# Supplementary Note: Substitutions in a Nanobody Against a Bacterial Lumazine-Binding Protein

## The starting design and how it sits

The target is a lumazine-binding protein from Bacteria; the sequence shown may be one domain of it. The binder is a nanobody of 123 residues. All structures and binding effects described here are computed, and the effects, however plausible, remain predictions rather than measurements. Numbering runs sequentially along each chain, not by an antibody scheme.

Target sequence: MTEREQVLAVVQGYFDALYNGSVEGFRAIFHPQAQLFTAEGGNEAALDFESYMQRVAGRVAPASRNDQRFDEVVSATIASPTTAHVRVKDALAPNHFVDELLLVKFADGWKIVCKAYAYNNAARAG

Starting binder sequence: QVQLVETGGGLVQAGGSLRLSCAASGSTSSIFVMGWFRQAPGKEREFVATIFWLFGSTYYADSVKGRFTISRDNGKNMVYLQMHSLKPEDTAIYYCAALLIAGGSSPSSNTYWGQGTQVTVSS

Modelled complex:
Amino acid sequence: MTEREQVLAVVQGYFDALYNGSVEGFRAIFHPQAQLFTAEGGNEAALDFESYMQRVAGRVAPASRNDQRFDEVVSATIASPTTAHVRVKDALAPNHFVDELLLVKFADGWKIVCKAYAYNNAARAG
Amino acid sequence: QVQLVETGGGLVQAGGSLRLSCAASGSTSSIFVMGWFRQAPGKEREFVATIFWLFGSTYYADSVKGRFTISRDNGKNMVYLQMHSLKPEDTAIYYCAALLIAGGSSPSSNTYWGQGTQVTVSS
Repeated sequence: MTEREQVLAVVQGYFDALYNGSVEGFRAIFHPQAQLFTAEGGNEAALDFESYMQRVAGRVAPASRNDQRFDEVVSATIASPTTAHVRVKDALAPNHFVDELLLVKFADGWKIVCKAYAYNNAARAG
Repeated sequence: QVQLVETGGGLVQAGGSLRLSCAASGSTSSIFVMGWFRQAPGKEREFVATIFWLFGSTYYADSVKGRFTISRDNGKNMVYLQMHSLKPEDTAIYYCAALLIAGGSSPSSNTYWGQGTQVTVSS
């Protein structure tokens, strides 16, 4: 697999972990020291990875409601042999998001090291 | 390390069916995704289908969607590619691949490949 194919496989794992509300799924693809940030939509947050896992564990998984998926890779850039950026769209009903994912390739593979995200609820209005 | 062995290739008439198998052995606990790629003579290797280990989600190249089905055998580290409605343009060497994401291999590669199996579709 090319580096791009490997990165997109990690991103597909991210969409599946979101949909299934899976702490196990996120642990496979996030660096344990990963950071998550948002400042838009009235919900400022700066979370370490374990705090993010507490949020995942505390919510109802979209899969348990059979929610419609809105997973989209908007762009993917392999900036170097070990660094990548992927912009995605996804949903946790009723909310839609744009996520900026930064990835680094470690000895054990590509990992998400940062997620910066914002609400994208304009898609609801259309 | 992971070793992958493909079987089930052969010669088939257009419109026919084949089932490819891939057996994974070795340090298989770190498998994240397995899949099939193919390479026709004079062409680059191309993606065919993948199956994710944790949830069994599947993804296909547009050229095979609706004709090919990827599946896995729980607990045996076996992946299958069921091919229907085969066309001459499906003629290629089919490679099984695995991507490991936990338990790390060398920094140079986390991808493992089989030796390939020939599929030939006669018109």

In the starting model, binder F32 in CDR1 lies against target A9, V10 and I29. CDR2 covers the neighboring helical surface: F52 contacts A9 and Q12, Y59 hydrogen-bonds to Q12 and D16, S57 also hydrogen-bonds to D16, F55 rests on D16, N20 and S22, and L54 meets E24. In CDR3, L99 and T111 reach target M1 and Q6, while framework residue F37 also touches M1.

## Round 1: T111->S

The substitution T111->S, late in CDR3, is predicted to be helpful. The binder's T111 contacts target M1 and hydrogen-bonds to Q6; S111 keeps the M1 contact but hydrogen-bonds to that residue's backbone instead. Serine retains threonine's hydroxyl in a smaller side chain, which may suit this spot better. S111 enters the template.

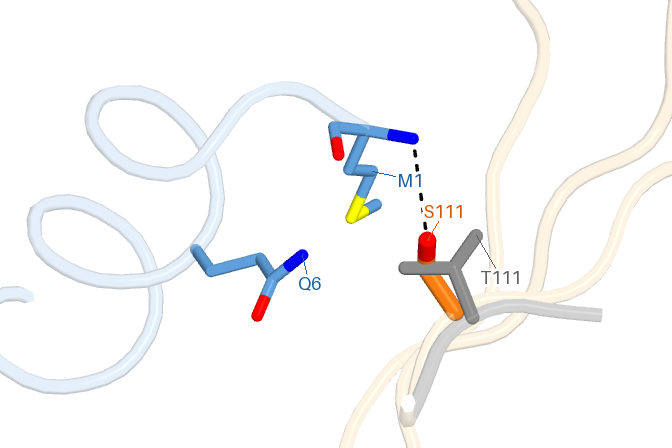
T111->S in close-up, with the old side chain in gray, the new one in orange and target residues M1 and Q6 in blue. In every panel, a dashed line is a polar contact in that particular model; the text follows the consensus of the predictions, so the two can differ.

## Round 2: F52->M + I101->Y

F52->M in CDR2 is paired with I101->Y in CDR3. The pair is predicted to be harmless, with affinity about level, and the template stays as it was. M52 keeps F52's contact with target Q12 but gives up A9. Y101 settles against A28, where I101 made only loose contacts, while binder Y59 loses its hydrogen bond to D16. These gains and losses may roughly cancel.

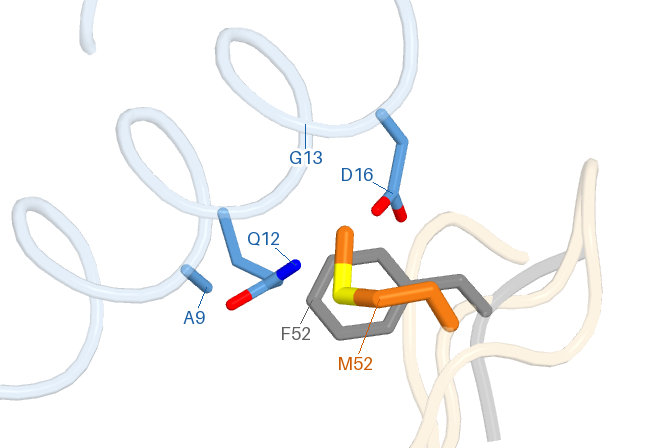
F52->M in close-up, near target residues A9, Q12, G13 and D16.

## Round 3: F52->L + I101->G

The same two positions now receive F52->L and I101->G. Predicted affinity is lower, so neither is kept. L52 holds on to target Q12 but not A9, and G101 retains only faint contact with D108 and K111. The Y59 hydrogen bond to D16 disappears as well. Both replacements are smaller than the residues they displace, which may leave the surface less well covered; the round cannot say which matters more.

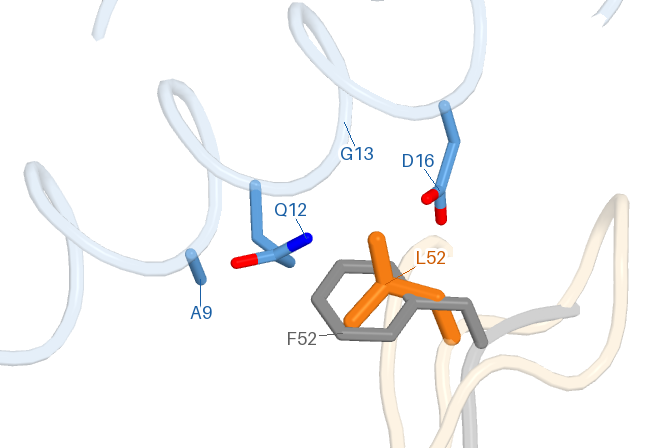
F52->L in close-up, near target residues A9, Q12, G13 and D16.

## Round 4: S105->A + S111->A

Two CDR3 serines become alanine: S105->A and S111->A. The modelled interface deteriorates, and the template keeps both serines. S105 only grazes target A107, and A105 has no lasting contact. S111 gives up more, as its hydrogen bond to the backbone of M1 vanishes and A111 merely brushes M1 and Q6. Alanine has no hydroxyl to replace that bond, a likely contributor, though the edits are not separated.

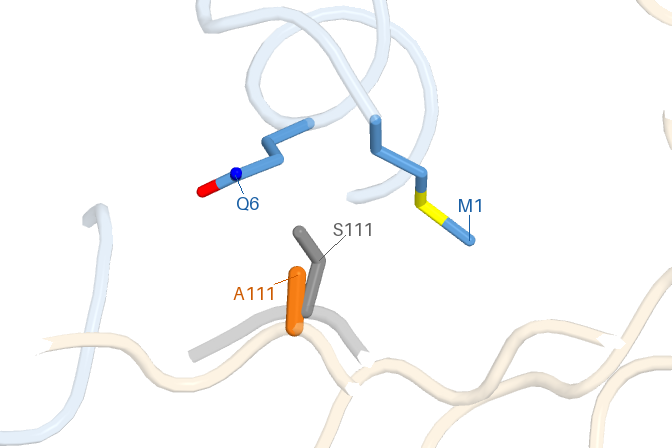
S111->A in close-up, near target residues M1 and Q6.

## Round 5: F32->V + Y59->E

F32->V in CDR1 is combined with Y59->E in CDR2. Together they are predicted to be strongly harmful, and the template is unchanged. In the template, F32 covers target A9, V10 and I29, while Y59 contacts Q12 and hydrogen-bonds to Q12 and D16. The variant has no reliably predicted placement, so its new contacts cannot be read. Glutamate would bring negative charge toward acidic D16, a plausible problem, but the valine may be equally to blame.

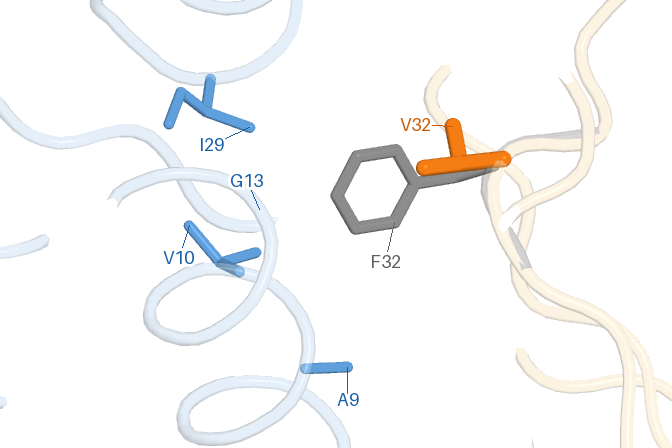
F32->V laid onto the earlier design's pose, near target residues A9, V10, G13 and I29.

## Round 6: F52->M + S108->G

F52->M returns, this time with S108->G in CDR3. The pair is predicted to be helpful, and M52 and G108 both join the template. M52 again contacts target Q12 without A9. G108 lightly touches target A107, where S108 had no stable partner, and binder S111 gains a hydrogen bond to Q6. That added polar contact may contribute, but the benefit cannot be assigned to either substitution.

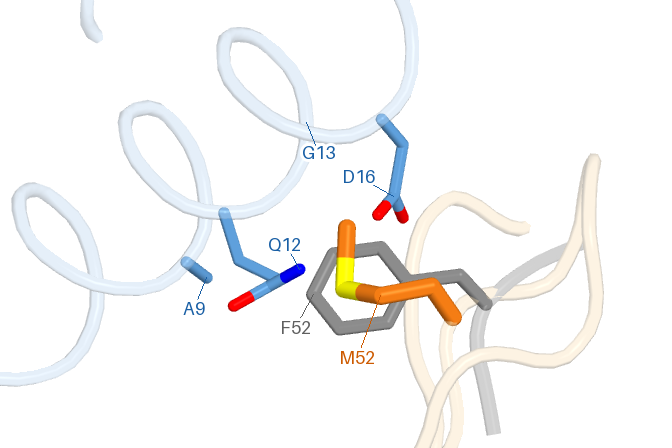
F52->M in close-up, near target residues A9, Q12, G13 and D16.

## Round 7: F32->W

CDR1 is tested alone with F32->W. Predicted affinity is much lower, and F32 remains. W32 still contacts the same target residues, A9, V10 and I29, while binder S111 loses its hydrogen bond to Q6. Tryptophan's greater bulk may be poorly accommodated here, but the listed contacts do not explain so large a drop.

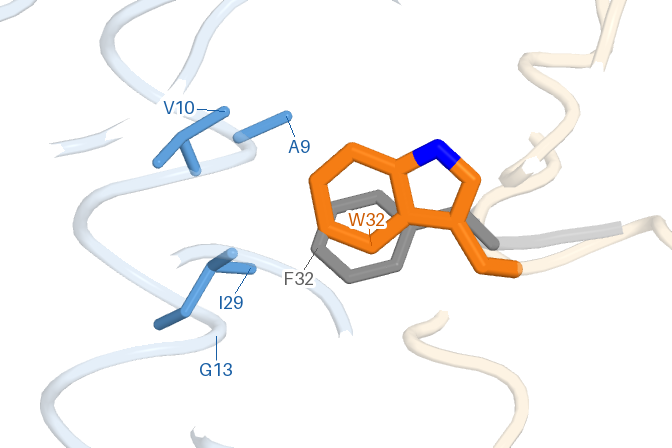
F32->W in close-up, near target residues A9, V10, G13 and I29.

## Round 8: F32->L + I101->Y

F32->L in CDR1 is joined by I101->Y in CDR3. The modelled interface improves, and L32 and Y101 are carried forward. L32 keeps target V10 and I29 but releases A9. Y101 rests on A28, and its backbone hydrogen-bonds to K111; the backbone of binder G104 also gains a bond to D108. These outweigh, in the prediction, the loss of S111's bond to Q6. The larger side chain at 101 may help cover A28, although the two edits' shares remain unknown.

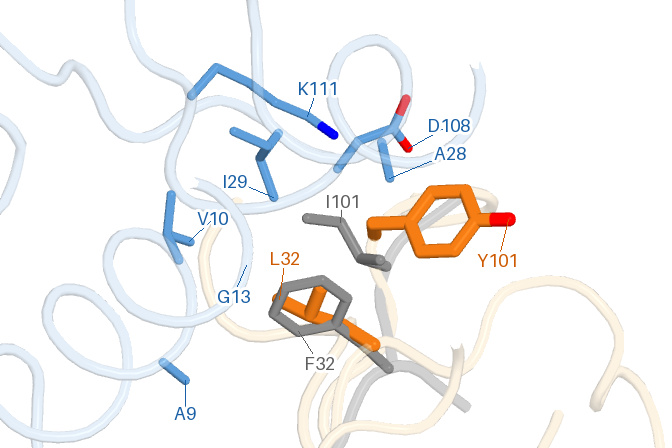
F32->L and I101->Y in close-up, near target residues V10, A28, I29, D108 and K111.

## Round 9: M52->V + L100->N

M52->V in CDR2 accompanies L100->N in CDR3. This pair is predicted to be severely harmful, and the template holds. M52 contacts target Q12, whereas L100 only skims D108. No dependable placement emerges for the variant, leaving its contacts unreadable. Valine is shorter than methionine and may reach Q12 less well, but asparagine's polarity could also be at fault.

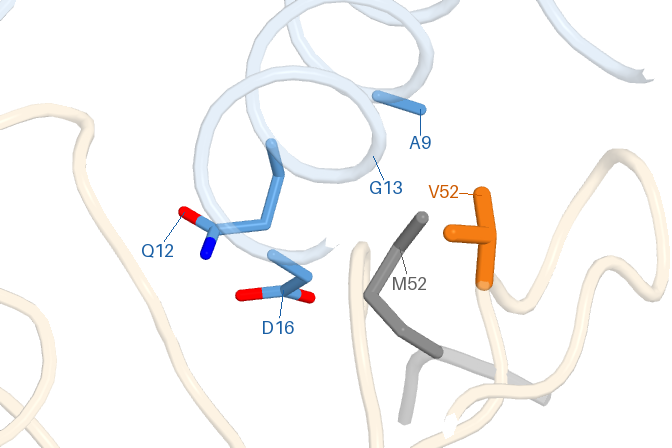
M52->V in close-up, near target residues A9, Q12, G13 and D16.

## Round 10: Y101->P

Y101->P is a single change in CDR3. Predicted affinity falls sharply, and Y101 is retained. The tyrosine's contact with target A28 and its backbone hydrogen bond to K111 both go, leaving P101 with a light touch on D108. The backbone bonds from binder G103 and G104 to D108 are lost too. Proline's smaller, nonaromatic side chain probably cannot replace tyrosine's coverage.

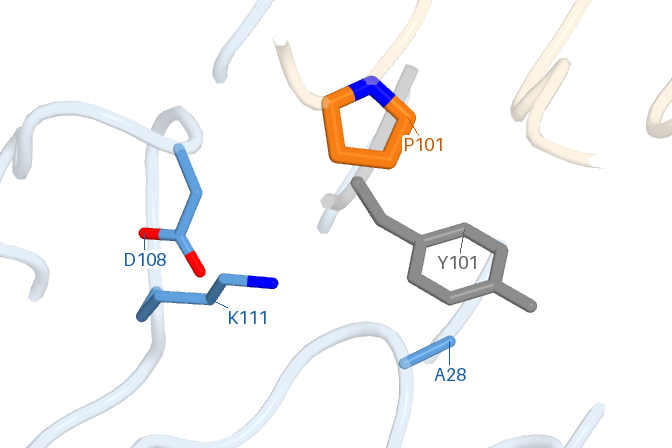
Y101->P in close-up, near target residues A28, D108 and K111.

## Round 11: L54->F + F55->Y

Neighboring CDR2 residues change through L54->F and F55->Y. The pair is predicted to be harmful, so L54 and F55 stay. F54 keeps target E24 and adds A28. Y55 keeps N20 and S22 and gains a hydrogen bond to S22, but no longer contacts D16. By contact alone this looks like a fair exchange, so the contacts do not account for the decline.

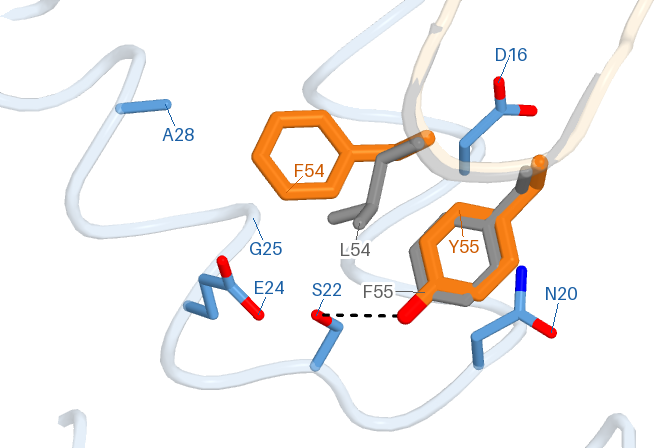
L54->F and F55->Y in close-up, near target residues D16, N20, S22, E24 and A28.

## Round 12: L32->V

L32->V changes only CDR1. It is predicted to be strongly harmful, and L32 remains. The leucine contacts target V10 and I29; with valine, the model cannot place the binder with confidence. Both side chains are hydrophobic, so the smaller size of valine is the likelier difficulty.

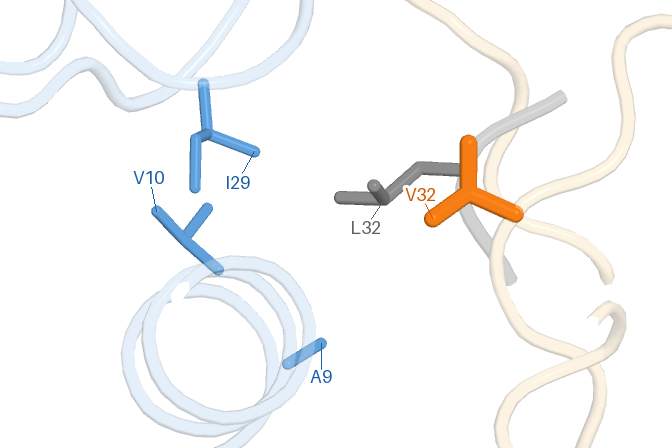
L32->V in close-up, near target residues A9, V10 and I29.

## Round 13: Y101->G

Y101->G strips the side chain from this CDR3 position. The modelled interface deteriorates, and Y101 stays. G101 only grazes target A28 and D108, and the bond to K111 is gone, as is G104's bond to D108. Binder A102 partly compensates by contacting A28 and hydrogen-bonding to it backbone to backbone, while G108 forms a similar bond with target A107. Those replacements apparently do not make up for the lost aromatic side chain.

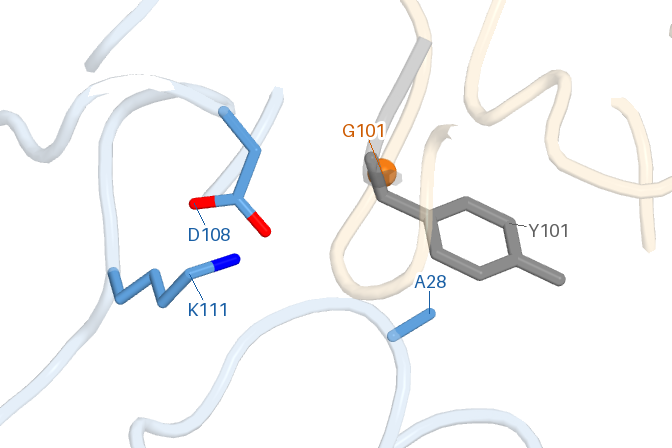
Y101->G in close-up, near target residues A28, D108 and K111.

## Round 14: Y101->G + P107->A

Y101->G is repeated alongside P107->A, also in CDR3. Predicted affinity is again lower, and neither change is kept. Binder A102 once more takes up A28, while the bonds from Y101 to K111 and from G104 to D108 are missing. P107 contacts target K105; the smaller A107 of the binder only brushes the target's own A107. Loss of the tyrosine is a consistent explanation, with any added cost from alanine unresolved.

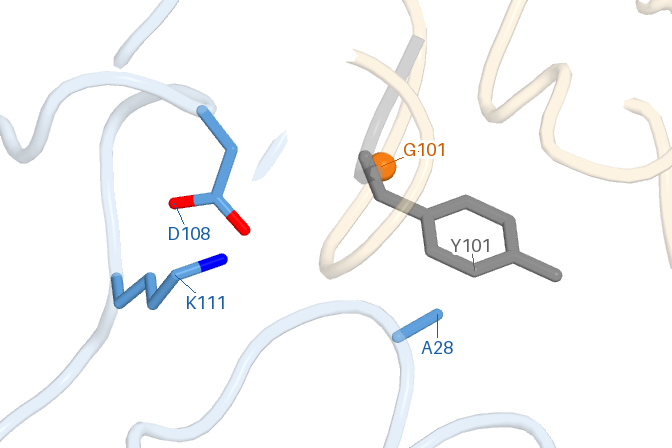
Y101->G in close-up, near target residues A28, D108 and K111.

## Round 15: S109->Y + S111->Y

Two small CDR3 residues are enlarged by S109->Y and S111->Y. They are predicted to be markedly harmful together, and both serines remain. S109 lightly meets target A107, and S111 does the same with M1 and Q6. The variant's placement is too uncertain to interpret. Two bulky rings may crowd this region, though either could be responsible.

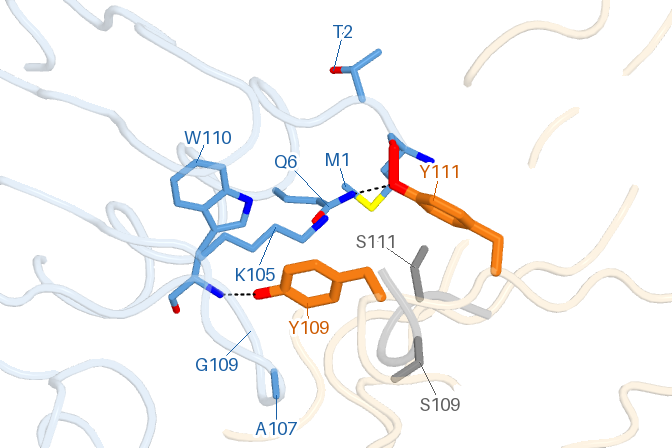
S109->Y and S111->Y in close-up, near target residues M1, Q6, K105 and A107.

## Round 16: L54->D + S106->R

L54->D in CDR2 is combined with S106->R in CDR3. The pair is predicted to be harmful, and the template is retained. L54's contact with target E24 disappears, S106's faint touch on A107 is lost, and neither new side chain finds a stable partner. Binder G103 and G104 also lose their backbone bonds to D108. Aspartate's negative charge is poorly matched to acidic E24, but arginine's part is not isolated.

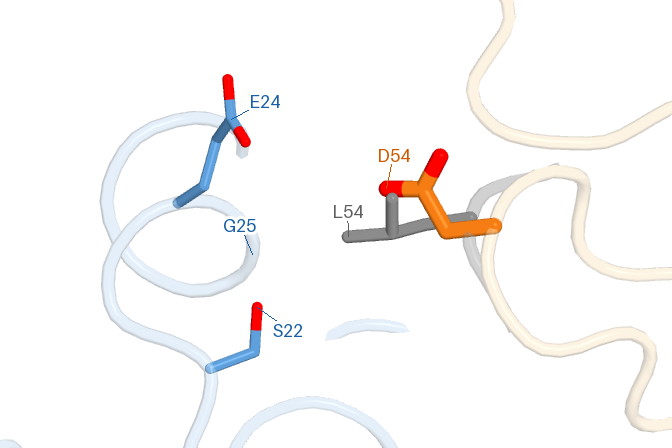
L54->D in close-up, near target residues S22, E24 and G25.

## The final design

The best design combines T111->S, F52->M, S108->G, F32->L and I101->Y. Its predicted affinity is much higher than that of the starting design, and its modelled placement is confident.

Final binder sequence: QVQLVETGGGLVQAGGSLRLSCAASGSTSSILVMGWFRQAPGKEREFVATIMWLFGSTYYADSVKGRFTISRDNGKNMVYLQMHSLKPEDTAIYYCAALLYAGGSSPGSNSYWGQGTQVTVSS

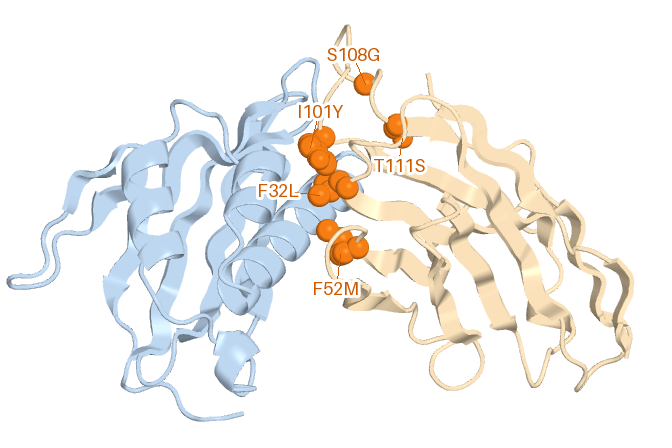
The whole final complex, with the target in pale blue, the binder in pale orange and the side chains that differ from the start as orange spheres.

## What this target wants from a binder

The predictions favor a hydrophobic side chain of intermediate size at binder position 32, facing target V10 and I29. Phenylalanine and leucine are both accepted there, whereas valine and tryptophan each fail as single changes. At position 52, methionine facing Q12 belongs to the best design; leucine and valine fare worse, but always beside another edit.

Position 101 favors tyrosine against A28, with backbone bonding to K111. Glycine and proline are each worse alone. Nearby, backbone bonds from G103 and G104 to D108 accompany the best model. Position 111 favors a small hydroxyl side chain near M1 and Q6, with serine preferred to threonine; alanine and tyrosine look unfavorable, though neither is tested alone.

Along CDR2, the predictions favor keeping L54 by E24 and F55 over D16, N20 and S22. Added negative charge near E24 or D16 is best avoided, a cautious lesson because both acidic substitutions came with partners. L99, against M1 and Q6, and S57, bonded to D16, also contribute contacts, but their own preferences remain untested.